# Side-chain replacements in a minibinder against a coral SCP domain-containing protein

The target is an SCP domain-containing protein from stony corals (Scleractinia), and the sequence shown may be a single domain of it. Its site combines a hydrophobic helix face with neighboring strands and loops that carry both nonpolar and charged side chains. All structures and binding effects described here are computed predictions, with no measurement behind them.

Target sequence: MGGILWTISLLAVFTLANGQNYGTYGDITPFEVQGLLYHNLHRKVHETPDLRLDHELSLQAARYAQQIAQRLSVKHSPISSRPGQAENIFLRCKAFSTGVSAFEAVREWYSTVCHWDFDKPIPVNEKGKPFGKIVWRTNQQLGIGRANFPVDKFNCTAVVARYRPYLNQQNYIENVPKGKFVPTGCRYINAVDNDQFIVNPEPGDGCQKISGFKGQMLHESSSCTIKKLFAIFGASVRRGKQGFSVVL

Starting binder: MSLKEEYEKVKDELQDAFSRFSIKLESFLSDVKYGEADEKKIKKLEEMLKRVLRLYKKYKKLKKLVEEEEKK

Here is the predicted structure of the unmutated complex.
């Protein structure tokens, strides 16, 4: 009898104290913890040291996610605004949907490992850069934050992860080890990529003139330009049944 | 403003315009799927695409000029 009443009283005091701190500053959230755990799961596979969560870095990430939401512009923050930091961005927009978990964001960033050539770790791995940032050896701290916002009938979530210290950016061999990674899942991921409307257009031209209906020619020309722009800005787009997502 | 600075400004403007267009394009494609597309939305999307194409043309011109200056 006394134990239940005492527990209820402690929970009330604990809730009030945490509610004040929780609403005004730096309390670590379940979203951040989930983000950390899944990053470190992948880092263990690739044999790079565990990250530590930095709540201030998470607040910085959340502030930038809000800027993405306000501007409706999914692009990396300027390097001058995040000195010594790497950045990953995930956007998901779905009709009639709830928000995005940290697991979902980390999974999508990590899936770009299938674009990484561990036998030729040279800067042709642009599509795999989100994966590279997850496992980058010099990074010690993680911050992760999100913002939810509507776009027409979509419920969108922007997730931003930031990492520091991001050093030796030309040394892919030392910073992105293969570790124990086995690429068997990549056959499935590549099959899904074939369904994307604008998935990583091939380098070079790849655009052909097609004689035929004038309307069809105009649409194909614009589609070719759109494919080139996704490649220029290093963005991958996946279209799903009820929405779309973007990885940067 | 230097040539390089103008190039970087136009590249940033292009990325913003393209990002907004891409998001609105996906929203419009969803509207088509659910039978909710209309001509006003198509017109707005076309206006956004025209701006993207105009900025892309300017971007390509500036990129070539910057590359030529850097070879000297």
């Amino acid at each position: 009898m006394g134990g239940i009443l005492w527990t209820i009283s402690l929970l009330a005091v604990f809730t009030l104290a945490n509610g004040q701190n929780y609403g005004t500053y730096g309390d670590i959230t379940p979203f951040e913890v989930q983000g950390l755990l899944y990053h470190n799961l992948h880092r263990k596979v690739h044999e790079t040291p565990d990250l530590r969560l930095d709540h201030e870095l998470s607040l910085q990430a959340a502030r930038y996610a809000q800027q993405i939401a306000q501007r409706l512009s999914v692009k990396h923050s300027p390097i001058s605004s995040r000195p010594g930091q790497a950045e990953n961005i995930f956007l998901r927009c779905k009709a009639f949907s709830t928000g995005v978990s940290a697991f979902e964001a980390v999974r999508e960033w990590y899936s770009t490992v299938c674009h990484w050539d561990f036998d030729k770790p040279i800067p042709v791995n642009e599509k795999g850069k989100p994966f590279g940032k997850i496992v980058w050896r010099t990074n010690q701290q993680l911050g992760i934050g999100r913002a939810n916002f509507p776009v027409d009938k979509f419920n969108c979530t922007a997730v931003v992860a930031r990492y520091r210290p991001y050093l030796n950016q030309q040394n892919y061999i030392e910073n992105v080890p293969k570790g124990k990674f086995v690429p068997t899942g990549c056959r499935y991921i590549n099959a899904v990529d074939n369904d994307q409307f604008i998935v990583n257009p091939e380098p070079g031209d790849g655009c052909q003139k097609i004689s035929g209906f004038k309307g069809q020619m105009l649409h194909e020309s614009s589609s070719c330009t759109i494919k080139k722009l996704f490649a220029i800005f290093g963005a991958s787009v996946r279209r799903g049944k009820q929405g779309f997502s973007v990885v940067l | 403003m230097s040539l390089k600075e103008e190039y970087e400004k136009v590249k940033d403007e292009l990325q913003d315009a393209f990002s907004r267009f891409s998001i609105k394009l996906e929203s419009f494609l969803s509207d088509v799927k659910y039978g909710e597309a209309d001509e006003k939305k198509i017109k707005k999307l076309e206006e956004m695409l025209k701006r993207v194409l105009r900025l892309y043309k300017k971007y390509k011109k500036l990129k070539k000029l910057v590359e030529e200056e850097e070879k000297k």

The binder has 72 residues and meets the target with two helices. Helix 1 makes most of the starting contacts, including those with target Leu229, Phe230 and Phe233 and salt bridges to target Lys75, Asp152 and Arg239. Each round makes one replacement in the running best and is judged against it.

## Round 1: L49F

Here L49F raises predicted binding. Leu49, on binder helix 2, only grazes target Ser222, whereas Phe49 lies against target Leu218, Ser222 and Ile226. The larger ring probably fills space that leucine cannot reach, outweighing a lost contact between binder Leu53 and target Thr225. L49F is carried forward.

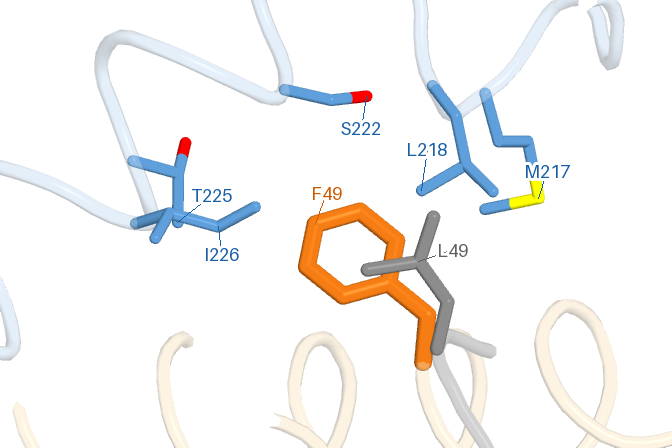
L49F is shown near target Leu218, Ser222 and Ile226, with the old side chain in gray, the new one in orange and target residues in blue. Dashes in these pictures mark polar contacts in a single prediction; the discussion ignores those that don't recur across predictions.

## Round 2: R20E

It would seem that R20E leaves predicted affinity about where it was. Arg20, on binder helix 1, hydrogen-bonds to the backbone of target Arg71 and rests against target Leu72. Glu20 gives up that bond but stays against Leu72, forming a hydrogen bond between their backbones. Binder Ser19 also bonds to the Leu72 backbone, and binder Lys24 meets target Val151. These changes may balance out, and the positive charge appears dispensable. The running best keeps Arg20.

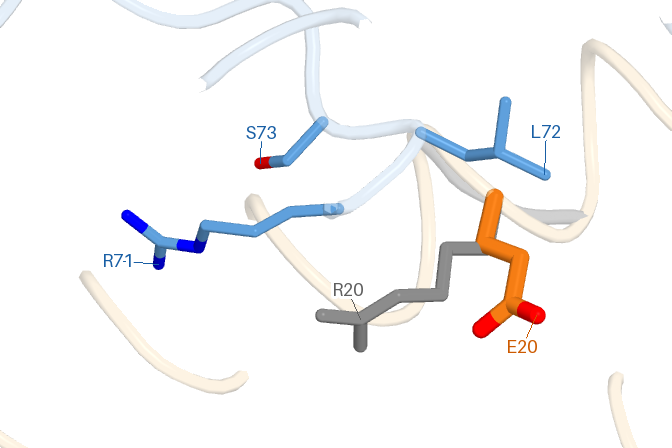
R20E is shown beside target Arg71, Leu72 and Ser73.

## Round 3: Q15K

With Q15K, the binder's modelled hold on the target is far looser. Gln15, on binder helix 1, lies against target Lys75 and Phe233, while Lys15 retains only Phe233. Binder Lys11 also loses target Phe233, and binder Ile23 loses target Phe244. A likely cause is repulsion, since a positive charge replaces a neutral amide right beside a target lysine. Gln15 stays.

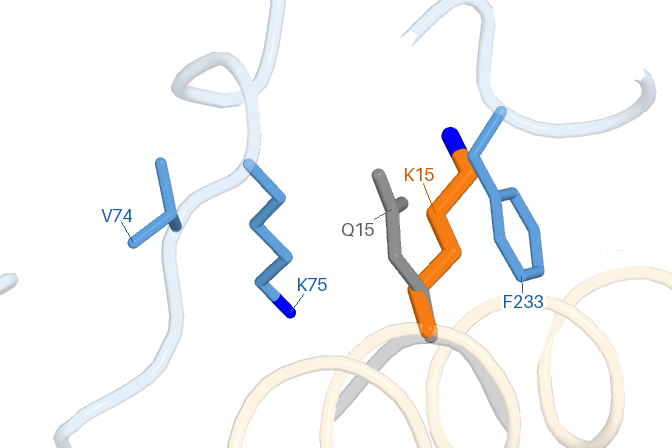
Q15K is shown with target Val74, Lys75 and Phe233.

## Round 4: R20W

The predicted effect of R20W is strongly unfavorable for binding. Binder Arg20 engages target Arg71 and Leu72, but the tryptophan variant cannot be placed reliably on the target, so its contacts are unknown. Because glutamate is tolerated here, the bulk of the rigid indole is a more plausible cause than the loss of arginine's charge. The replacement is dropped.

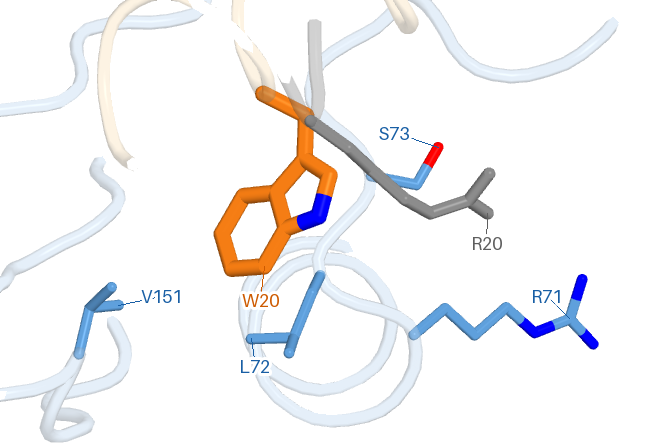
R20W is shown with target Arg71, Leu72, Ser73 and Val151.

## Round 5: S30F

Benchmarked against the running best, the S30F variant ranks higher for predicted binding. Ser30, late in binder helix 1, touches target Phe154. Phe30 keeps that contact and extends to target Ala95. Exchanging a small polar side chain for an aromatic ring presumably buries more of this nonpolar patch. S30F joins L49F in the running best.

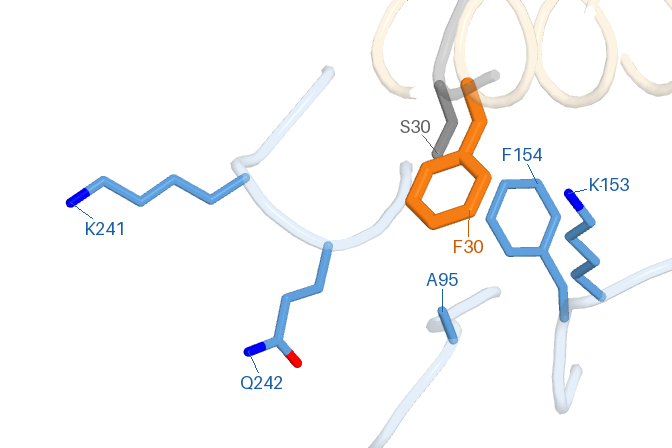
S30F is shown among target Ala95, Lys153, Phe154 and Gln242.

## Round 6: L45F

Here L45F lowers computed binding. Leu45, on binder helix 2, sits against target Met217, and so does Phe45. Contacts even appear elsewhere, pairing binder Arg20, Ile23 and Leu25 with target Ser73, Val74 and Ile226, respectively. The contacts therefore do not explain the decline. Leu45 is retained.

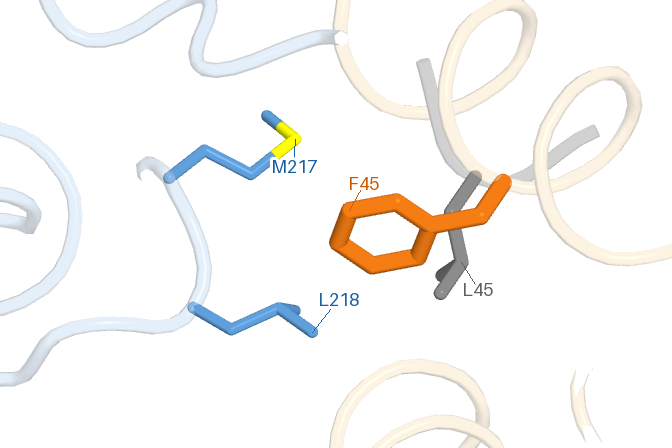
L45F is shown next to target Met217 and Leu218.

## Round 7: L14G

L14G appears to leave modelled affinity far lower. Leu14, on binder helix 1, covers target Leu229 and Phe233, whereas glycine merely brushes Phe233. Nearby, binder Lys11, Gln15 and Phe18 part from target Phe233, Lys75 and Ile226, respectively. Binder Phe18 picks up target Phe233 and Gly234, and binder Asp12 gains a backbone hydrogen bond with target Lys75, but these do not compensate. Glycine probably leaves a hydrophobic gap, and its flexibility may also weaken the helix. Leu14 stays.

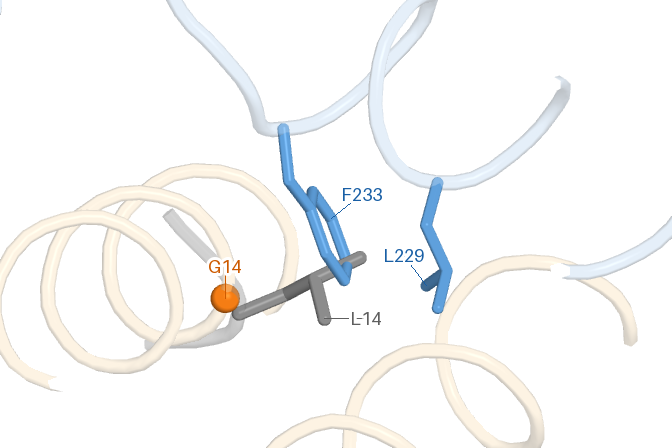
L14G is shown with target Leu229 and Phe233.

## Round 8: F18M

After F18M, the binder's predicted hold is neither appreciably tighter nor looser. Phe18, on binder helix 1, nestles against target Ile226, Leu229 and Phe230. Met18 keeps these partners and adds target Phe233. Elsewhere, gains such as binder Phe49 on target Thr225 accompany losses such as binder Leu14 on target Leu229. A flexible hydrophobic side chain seems able to stand in for the ring. The running best keeps Phe18.

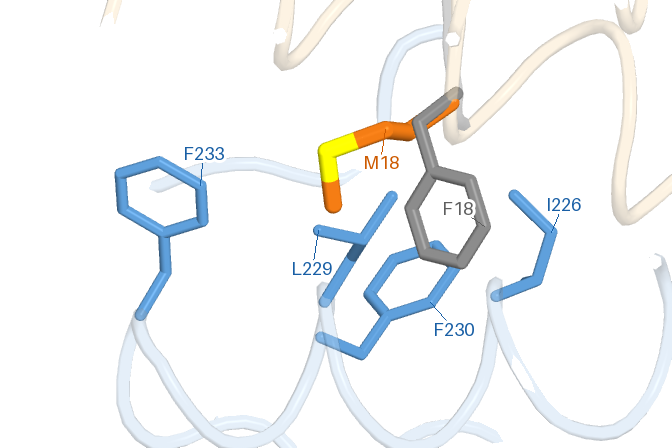
F18M is shown with target Ile226, Leu229, Phe230 and Phe233.

## Round 9: L29F

The computed effect of L29F is roughly neutral for binding. Leu29, on binder helix 1, contacts target Phe213, while Phe29 meets target Ile210 and Arg239 instead. The ring seems to trade one patch for another of similar value. Leu29 remains.

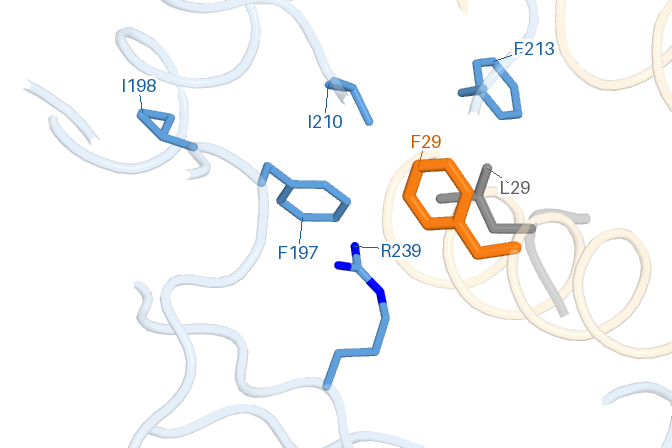
L29F is shown near target Ile210, Phe213 and Arg239.

## Round 10: I42E

Set against the running best, the I42E variant ranks higher for modelled binding. Ile42, on binder helix 2, hardly reaches target Met217. Glu42 lies along target Gly212, Phe213 and Met217 and hydrogen-bonds to the Phe213 backbone. Binder Val32 also gains target Gly212, and binder Phe49 gains target Thr225. Loops often expose backbone NH groups, which a carboxylate can engage and isoleucine cannot, so the new bond may anchor this target loop. I42E is carried forward with S30F and L49F.

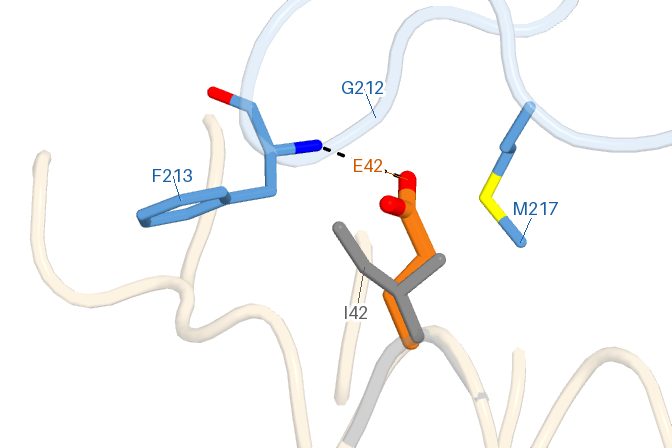
I42E is shown beside target Gly212, Phe213 and Met217.

## Round 11: E26V

It would seem that E26V leaves predicted affinity much lower. Glu26, on binder helix 1, forms a salt bridge with target Arg239 and leans on target Phe244. Val26 touches both but cannot pair with the arginine's charge, which is probably the main cost. In addition, binder Phe30 exchanges target Ala95 and Phe96 for Gln242, and binder Ile23 loses target Leu91. New contacts from binder Arg20 to target Arg71 and Leu72 do not make up the difference. Glu26 is kept.

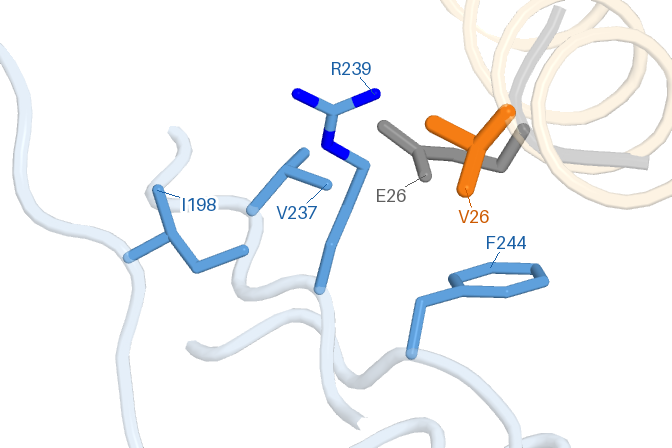
E26V is shown with target Val237, Arg239 and Phe244.

## Round 12: F18Y

With F18Y, the binder's expected hold on the target is far looser. Binder Tyr18 keeps target Leu229 and Phe230 and reaches Phe233, but it loses Ile226, which phenylalanine and methionine both contact. Binder Ser22 also leaves target Phe230, although helix 2 gains contacts, including a hydrogen bond from Glu42 to the backbone of target Lys214. The added hydroxyl may be hard to accommodate on this nonpolar face, displacing the ring. Phe18 stays.

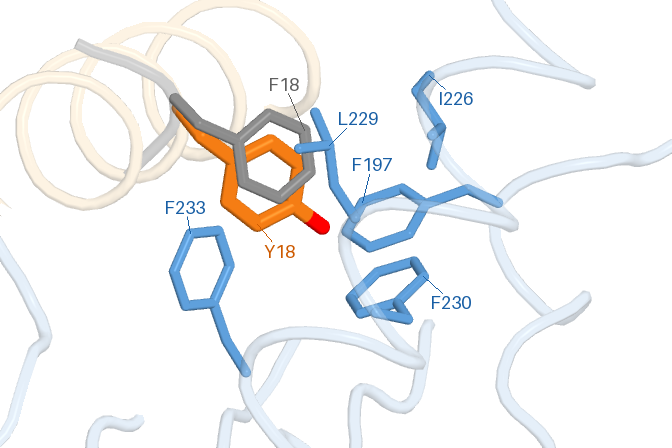
F18Y is shown among target Ile226, Leu229, Phe230 and Phe233.

## Round 13: F30I

The modelled effect of F30I is unfavorable for binding. In the running best, binder Phe30 spans target Ala95, Phe96 and Phe154. Ile30 holds on to Phe154 and meets target Gln242, but loses Ala95 and Phe96. Binder Ser22 and Phe49 also lose target Phe230 and Thr225, respectively. Taken with the serine comparison, this suggests that the position benefits from the ring's reach as well as its hydrophobicity. Phe30 is retained.

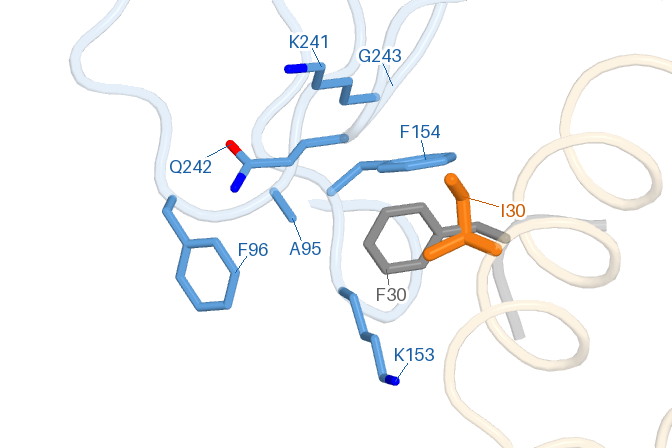
F30I is shown with target Ala95, Phe96, Phe154 and Gln242.

## Round 14: F18D

Compared with the running best, the F18D variant ranks far lower for predicted binding. Binder Phe18 sits on target Ile226, Leu229 and Phe230, but with aspartate no dependable arrangement of the complex emerges. A short, charged side chain would presumably cover little of this surface and be costly to strip of water. That reading fits the tolerance of nonpolar methionine and the penalty for tyrosine's hydroxyl. The replacement is dropped.

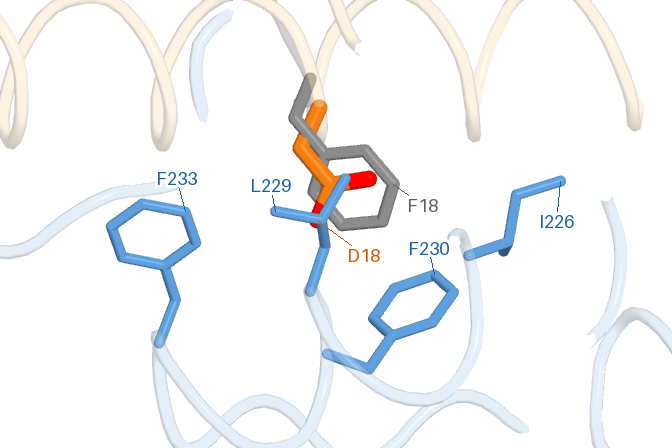
The F18D variant is laid onto the earlier design's pose, beside target Ile226, Leu229, Phe230 and Phe233.

## Round 15: S22V

Here S22V keeps predicted binding about steady. Ser22, on binder helix 1, touches target Phe230, and Val22 does the same, while binder Tyr56 loses target Ile232. The extra nonpolar bulk finds no new partner, which may be why it brings no clear benefit. Ser22 remains.

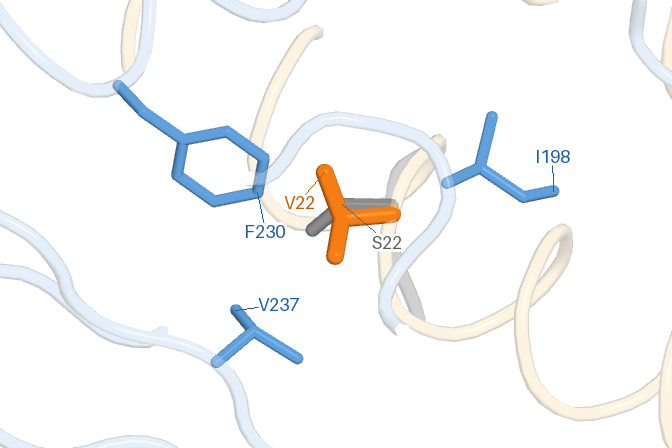
S22V is shown near target Ile198, Phe230 and Val237.

## The overall best: S30F/I42E/L49F

The best design in the series carries S30F/I42E/L49F. It ranks far above the start for predicted binding, and its interface is modelled with confidence.

Final binder: MSLKEEYEKVKDELQDAFSRFSIKLESFLFDVKYGEADEKKEKKLEEMFKRVLRLYKKYKKLKKLVEEEEKK

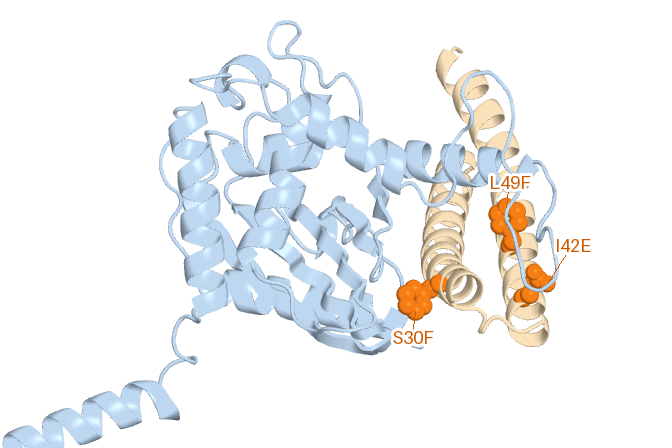
The whole final complex is shown with the target in pale blue, the binder in pale orange and the S30F/I42E/L49F side chains as orange spheres.

## What this target wants from a binder

The predictions favor hydrophobic cover for the target helix running from Ser222 to Phe233, with leucine at binder position 14, phenylalanine or methionine at 18, and phenylalanine at 49. They also favor phenylalanine at binder position 30, where it reaches target Ala95, Phe96 and Phe154.

The preferred polar residues each have a specific partner: binder Glu26 pairs with target Arg239, binder Glu42 bonds to the backbone of target Phe213, and neutral binder Gln15 lies beside target Lys75. Binder positions 20, 22 and 29 allow some latitude, accepting glutamate, valine and phenylalanine, respectively, with little predicted change.

The predictions argue most strongly against glycine at binder position 14, lysine at 15, tyrosine or aspartate at 18, tryptophan at 20 and valine at 26. Isoleucine at 30 and phenylalanine at 45 are also disfavored. In this series, a larger ring is predicted to help where it keeps the position's existing partners and reaches additional nonpolar surface.